# A nanobody against a ParB/Sulfiredoxin domain-containing protein

The starting design is a nanobody modelled against a ParB/Sulfiredoxin domain-containing protein from a Betaproteobacteria bacterium.

Target: MRLERIRCTDISPDPRGGRYQSQQSDALADSIRLHGVLRPVLLRASSDGYVIVHGERRWRAAQSLGLEAIPALIVQDFPRSA

Starting nanobody: QVQLVETGGGLVQAGGSLRLSCAASGNTSSIYEMGWFRQAPGKQRELVAAIFPNLPTAYADSVKGRFTISRDNTKGSVYLQMNSLKPEDTAVYYCAAAKDDPDSPDYDYWGRGTQVTVSS

Co-folded model of the target and the binder:
Amino acid sequence: MRLERIRCTDISPDPRGGRYQSQQSDALADSIRLHGVLRPVLLRASSDGYVIVHGERRWRAAQSLGLEAIPALIVQDFPRSA
Amino acid sequence: QVQLVETGGGLVQAGGSLRLSCAASGNTSSIYEMGWFRQAPGKQRELVAAIFPNLPTAYADSVKGRFTISRDNTKGSVYLQMNSLKPEDTAVYYCAAAKDDPDSPDYDYWGRGTQVTVSS
């Protein structure tokens, strides 16, 4: 597993995903404006980029705030437990 | 609520070593992820290392191979062993913890920080 900054445009939602839409809070947006995304998202690599496993709220907030890239943990295997 | 206290900072010559400790107290059963961040003057706070219950540890590229994060499950303490220190490692180091929610938007708890100064 490696830590990298990944372009938001190279990240895709999980195609099997249920409800990944949560209300973004003003606190998350304020934190991202001040610090950027601090807690890395969890991604799995695919042939066309990266699929988000955890942190969809952070990723979507970053996109809507215009960040080019966010910190990410890239796994070769899917996480086995929460 | 959780309280985090960092210790182990100080002044060290380049090439030297330090070990930082993070003691957590309070409702620590809710903590899923812990990590070390650092912030140099005029720079943004950056993740140095993170530790998880069921995932491999993670490191920033700038510290990989020199720093090791570890956890004492008995005490609930988290450590950062820092070897081969460089002047670029000079910063305030912060311990941080996130609740047991992998989708939680940010770290919930932060320590006050400990200064690490690496002289050339």

Numbering runs sequentially along each chain, without an antibody scheme. CDR3 lies across target Arg39, His54 and Arg58 and reaches the helix carrying Leu28 and Ser31. CDR1 forms a salt bridge with target Arg39, CDR2 covers target Met1 and Leu73, and the framework meets target Leu3, Leu38 and Pro40.

All structures here are predictions, and the binding outcomes are computed from them rather than measured. Each variant modifies the best design so far and is compared with it.

## CDR3 at the target helix

What does Asp106→Glu do to a CDR3 side chain that hydrogen-bonds to target Ser31?

Result: Predicted binding is essentially unchanged, so the starting design stays. The longer glutamate keeps the bond and adds contact with target Leu28, without evident benefit.

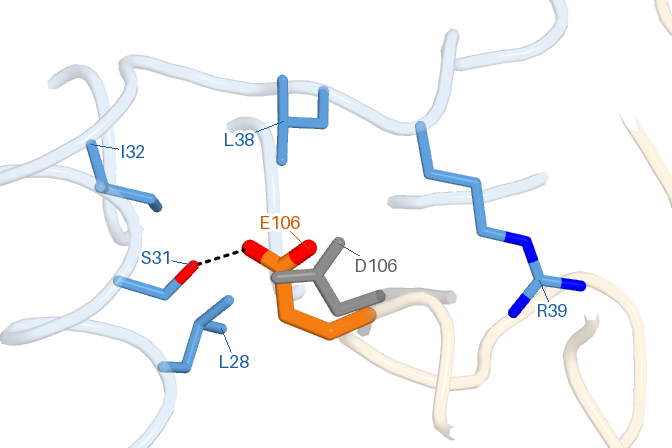
Asp106→Glu near target Leu28 and Ser31, with the old side chain gray, the new one orange and target residues blue. These views use one predicted model apiece and draw its polar contacts as dashes; the description keeps to bonds found in a majority of the models.

## CDR2 and the neighbouring CDR3

How does Phe52→Met + Asn54→Gln + Leu55→Met + Pro56→Leu fare? In CDR2, Phe52 covers target Met1 and Leu73, Pro56 rests on Met1, Leu55 grazes it, and Asn54 has no steady partner.

Result: The variant comes out behind in the prediction. No reliable binding arrangement emerges, and no single substitution can be blamed.

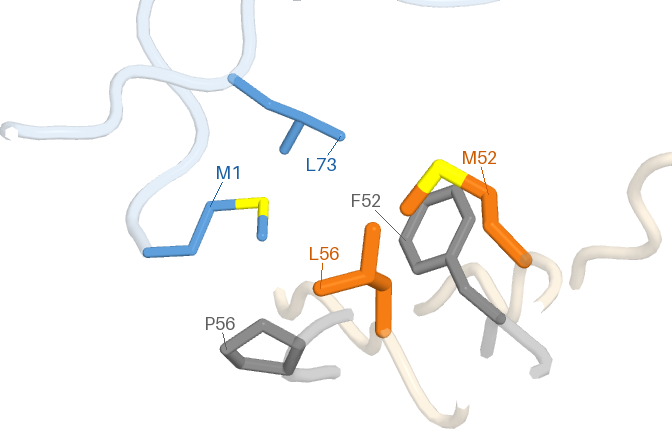
Phe52→Met and Pro56→Leu beside target Met1 and Leu73.

What about Phe52→Leu + Leu55→Glu + Ala58→Asn + Asp101→Glu? The first three positions border target Met1 or Leu73, while the Asp101 backbone bonds to target Arg39.

Result: The calculation disfavors this set, again leaving the placement uncertain. Polar side chains may suit the hydrophobic patch poorly, but that effect is not isolated.

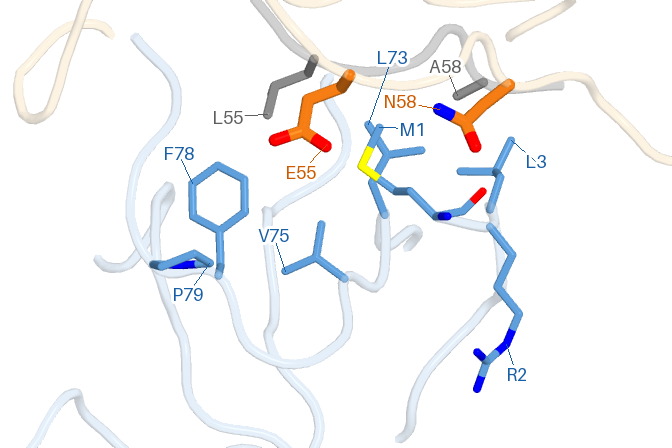
Ala58→Asn and Leu55→Glu near target Met1, Leu3 and Leu73.

What follows from Asn54→Tyr + Pro56→Val + Pro102→Val + Ser104→Pro? Nanobody Asn54 is unpartnered, Pro56 meets target Met1, and Pro102 meets target His54. The backbone bonds to target Arg58 at 102 and 104, and to Arg39 at 104.

Result: Predicted binding is sharply reduced, with no dependable pose. Proline at 104 might distort the bonding backbone, though the other substitutions could contribute.

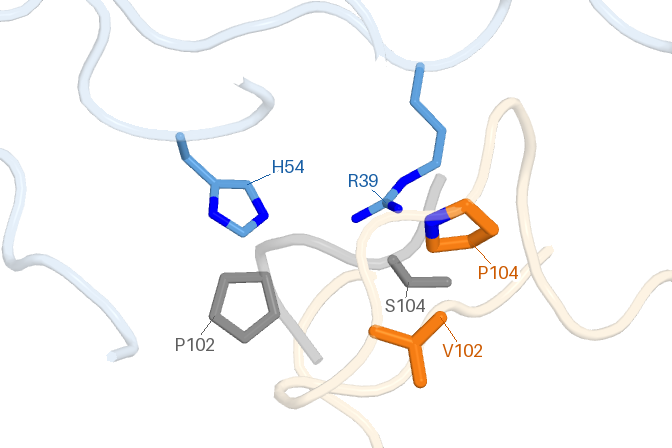
Ser104→Pro and Pro102→Val near target Arg39 and His54.

## The middle of CDR3

How does Asp100→Arg + Pro102→Leu + Pro105→Trp + Asp106→Glu compare? Asp100 lacks steady contact, Pro102 meets target His54 and Arg58, Pro105 touches target Leu28, and Asp106 bonds to target Ser31.

Result: Predicted binding is improved, and all four are carried forward. Trp105 spreads over target Ala27, Leu28, Ser31 and Arg58. Leu102 keeps proline's partners, Arg100 has none, and Glu106 only brushes target Arg39. Nanobody Gln44, Lys99 and Asp103 newly engage target His35, Arg39 and His54, respectively. Broader packing may help, but credit cannot yet be divided.

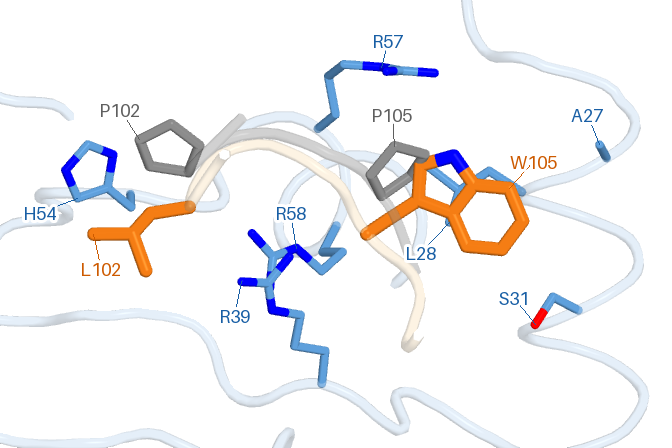
Pro105→Trp and Pro102→Leu among target Ala27, Leu28, Ser31, His54 and Arg58.

What happens with the reversal Leu102→Pro, where leucine lies against target His54 and bonds through its backbone to target Arg58?

Result: The reversal is expected to reduce affinity. Proline makes no steady contact, and nanobody Asp103 loses target His54. Leucine probably helps seat this stretch of the loop.

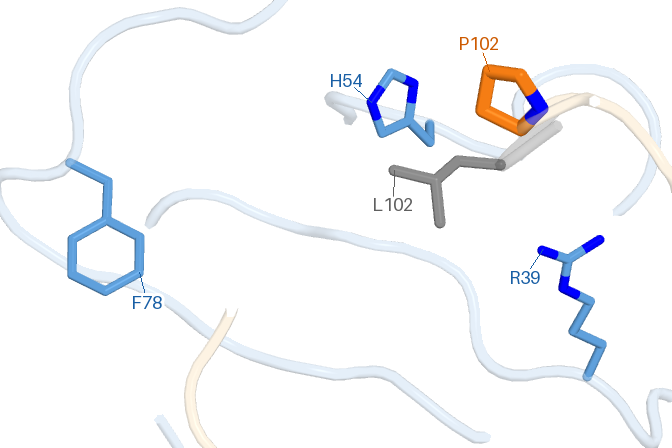
Leu102→Pro near target Arg39, His54 and Phe78.

## CDR2 at the target's N-terminus

What is the effect of Pro56→Gly, removing a ring that rests on target Met1?

Result: This variant comes out ahead in the prediction and is kept. Glycine only skims target Met1, but nanobody Ala58 now reaches it. A more flexible backbone may let CDR2 settle differently.

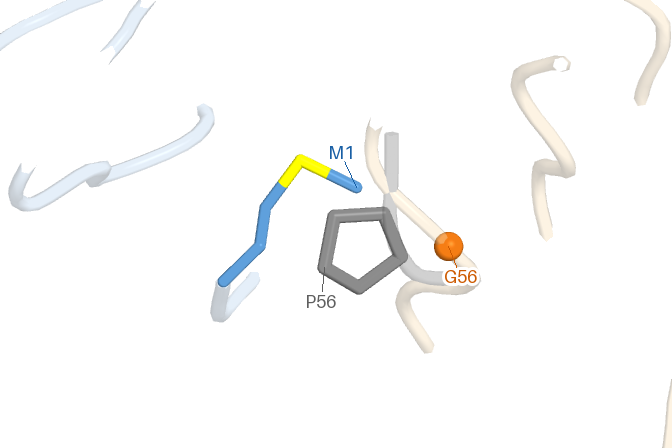
Pro56→Gly beside target Met1.

## CDR3 around the target's arginines

What does Tyr107→Ser do where the aromatic ring lies against target Arg39?

Result: It is predicted to be highly damaging. Serine has no steady partner and the nanobody shifts, gaining contacts elsewhere but losing the backbone bonds from Lys99 and Asp101 to target Arg39. The ring likely holds that arginine in place.

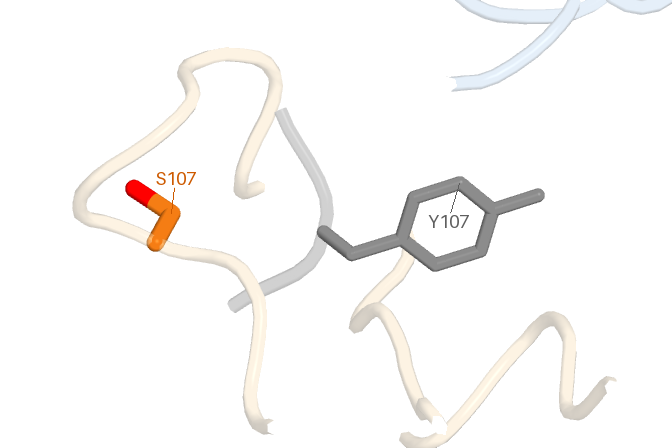
Tyr107→Ser, with the old binder laid onto the new pose and no target residue close enough to draw.

How does Arg100→Phe fare at a position without steady target contact?

Result: The calculation strongly disfavors it. Phenylalanine also finds no partner, and nanobody Ala58 loses target Met1. These contacts do not explain so large a drop.

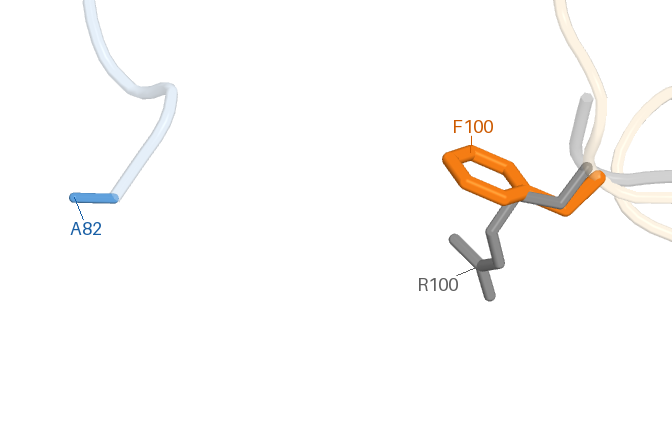
Arg100→Phe with target Ala82.

What comes of Phe52→Leu + Ala98→Trp + Leu102→Ile + Ser104→Tyr? Phe52 covers target Met1 and Leu73, Ala98 grazes target Arg39, and Leu102 meets target His54 and Phe78. The backbone bonds to target Arg58 at 102 and 104, and to Arg39 at 104.

Result: Predicted binding is reduced. Trp98 and the Ile102 backbone engage target Arg39, but Leu52 misses target Leu73, Ile102 loses leucine's packing, and Tyr104 loses serine's bonds. Together, the losses seem to outweigh the gains.

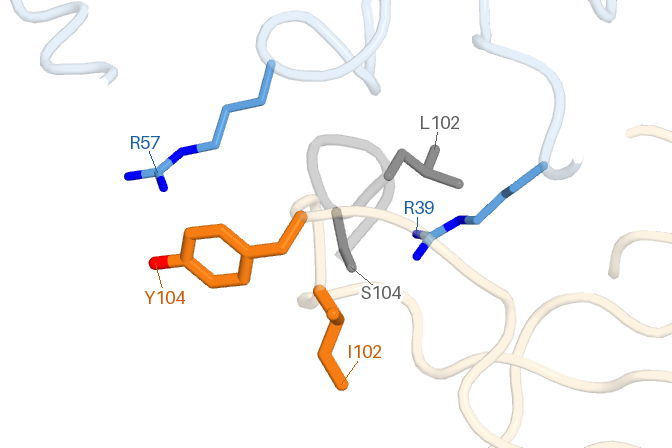
Leu102→Ile and Ser104→Tyr near target Arg39 and Arg57, with the old binder laid onto the new pose.

What does the reversal Trp105→Pro do, given that tryptophan spans target Ala27, Leu28, Ser31 and Arg58?

Result: Expected affinity falls steeply. Proline reaches only target Leu28 and Arg58, and nanobody Asp103 loses target His54, although Glu106 gains a bond to target Ser31. The broad indole ring probably anchors CDR3 against the helix.

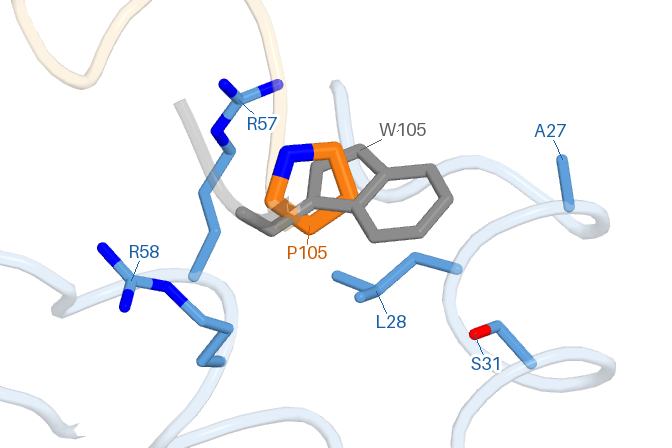
Trp105→Pro beside target Ala27, Leu28, Ser31 and Arg58.

What about Asp101→Gly, at a residue that bonds to target Arg39 through its backbone?

Result: It is predicted to be advantageous and is carried forward. The bond survives, the Arg100 backbone replaces that of Lys99 on target Arg39, and Leu102 trades target Phe78 for Leu42. Nanobody Ala58 loses target Met1. Glycine may let the loop bend into a closer fit.

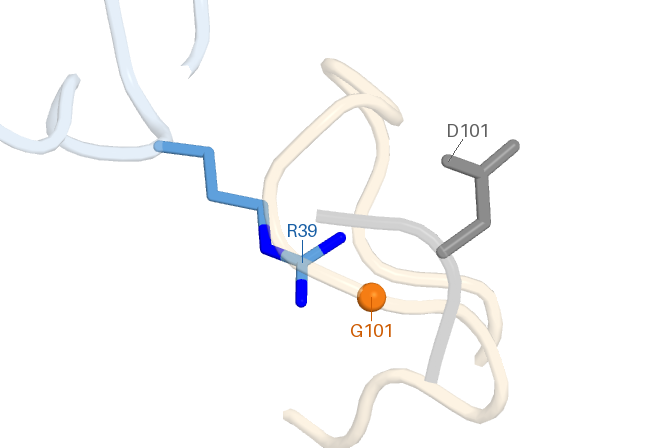
Asp101→Gly beside target Arg39.

How does Ala98→Gly compare, where alanine only grazes target Arg39?

Result: The variant falls far behind in the prediction. Glycine still grazes target Arg39, but nanobody Arg100 and Gly101 lose their backbone bonds to it. The methyl group may steady the base of CDR3.

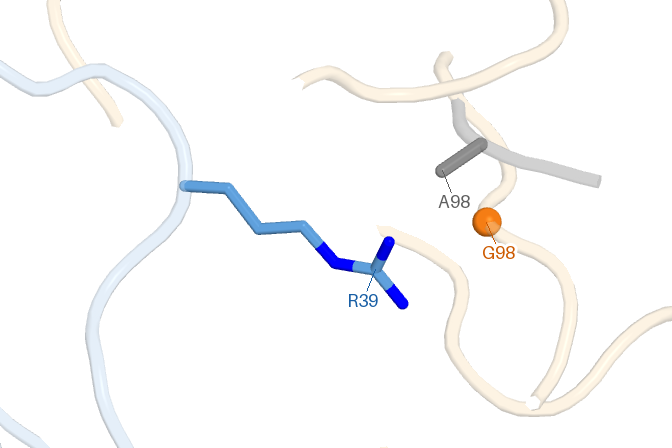
Ala98→Gly beside target Arg39.

What follows from Tyr32→Asp + Arg100→Asp + Leu102→Pro + Trp105→Pro? Tyr32 in CDR1 brushes target Arg39, and the Arg100 backbone bonds to it. Leu102 meets target Leu42, His54, Leu73 and Arg58, while Trp105 covers the helix and Arg58.

Result: Predicted binding is greatly reduced. Asp32 forms a salt bridge with target Arg39, but Asp100 has no steady partner and both prolines cover less surface. The added charge pair apparently cannot offset these losses.

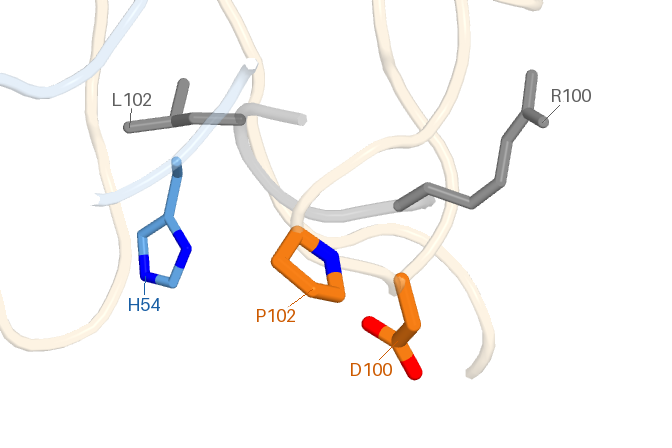
Leu102→Pro and Arg100→Asp near target His54, with the old binder laid onto the new pose.

What is the effect of Gly101→Pro on a backbone bonded to target Arg39?

Result: The calculation disfavors it. That bond remains, but nanobody Asp103 loses its hydrogen bond to target His54. Proline's rigidity may constrain the adjoining loop.

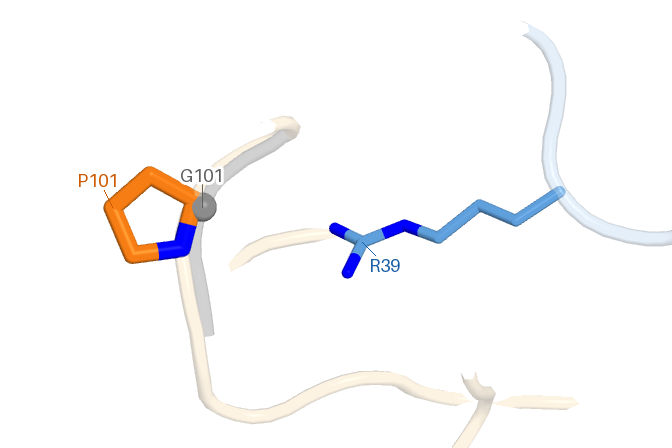
Gly101→Pro beside target Arg39.

What does Leu102→Gln do where leucine sits against target Leu42, His54 and Leu73, with its backbone bonded to Arg58?

Result: It is expected to reduce affinity severely. Glutamine makes no steady contact, nanobody Arg100 and Gly101 release target Arg39, and Trp105 loses target Ala27. A polar amide probably suits this largely hydrophobic site poorly.

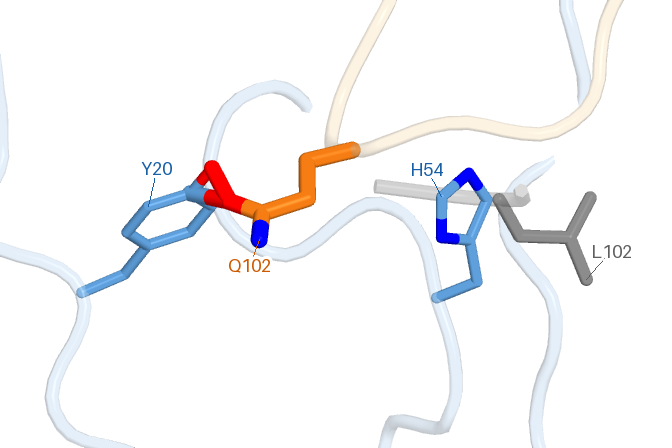
Leu102→Gln near target Tyr20 and His54.

## The whole interface

The best design overall carries Pro56→Gly + Asp100→Arg + Asp101→Gly + Pro102→Leu + Pro105→Trp + Asp106→Glu. Its predicted binding is far better than the starting design's, and its modelled interface is moderately confident.

Final nanobody: QVQLVETGGGLVQAGGSLRLSCAASGNTSSIYEMGWFRQAPGKQRELVAAIFPNLGTAYADSVKGRFTISRDNTKGSVYLQMNSLKPEDTAVYYCAAAKRGLDSWEYDYWGRGTQVTVSS

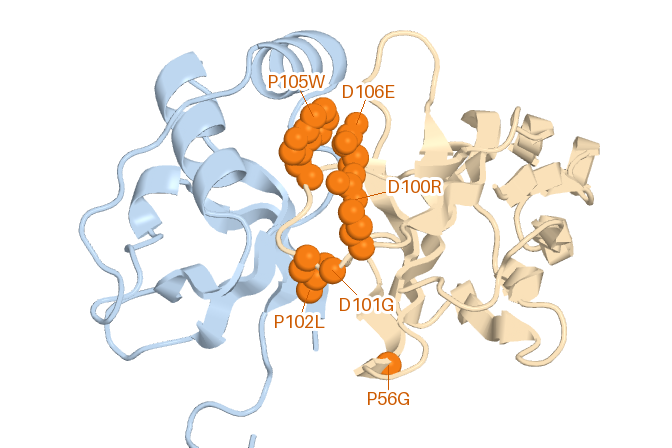
The whole final complex, with the target pale blue, the binder pale orange and side chains that differ from the start as orange spheres.

The predictions favor a CDR3 that offers backbone hydrogen bonds to target Arg39 and Arg58, supported by well-placed side chains. These are leucine at 102 against target Leu42, His54 and Leu73, tryptophan at 105 across the target helix, and tyrosine at 107 against target Arg39. Nanobody Asp103 bonds to target His54, a contact that several disfavored variants lose.

Glycine is favored at nanobody positions 56 and 101, whereas 98 does better with alanine. Position 100 prefers arginine to phenylalanine, for unclear reasons. Nanobody Phe52, Ser104 and the salt bridge from Glu33 to target Arg39 persist, though none is tested alone. Nanobody Asp61 sits near the like-charged target Glu4, also untested.

The calculations argue against proline at 101, 102 or 105, glutamine at 102, and a small side chain in place of the ring at 107.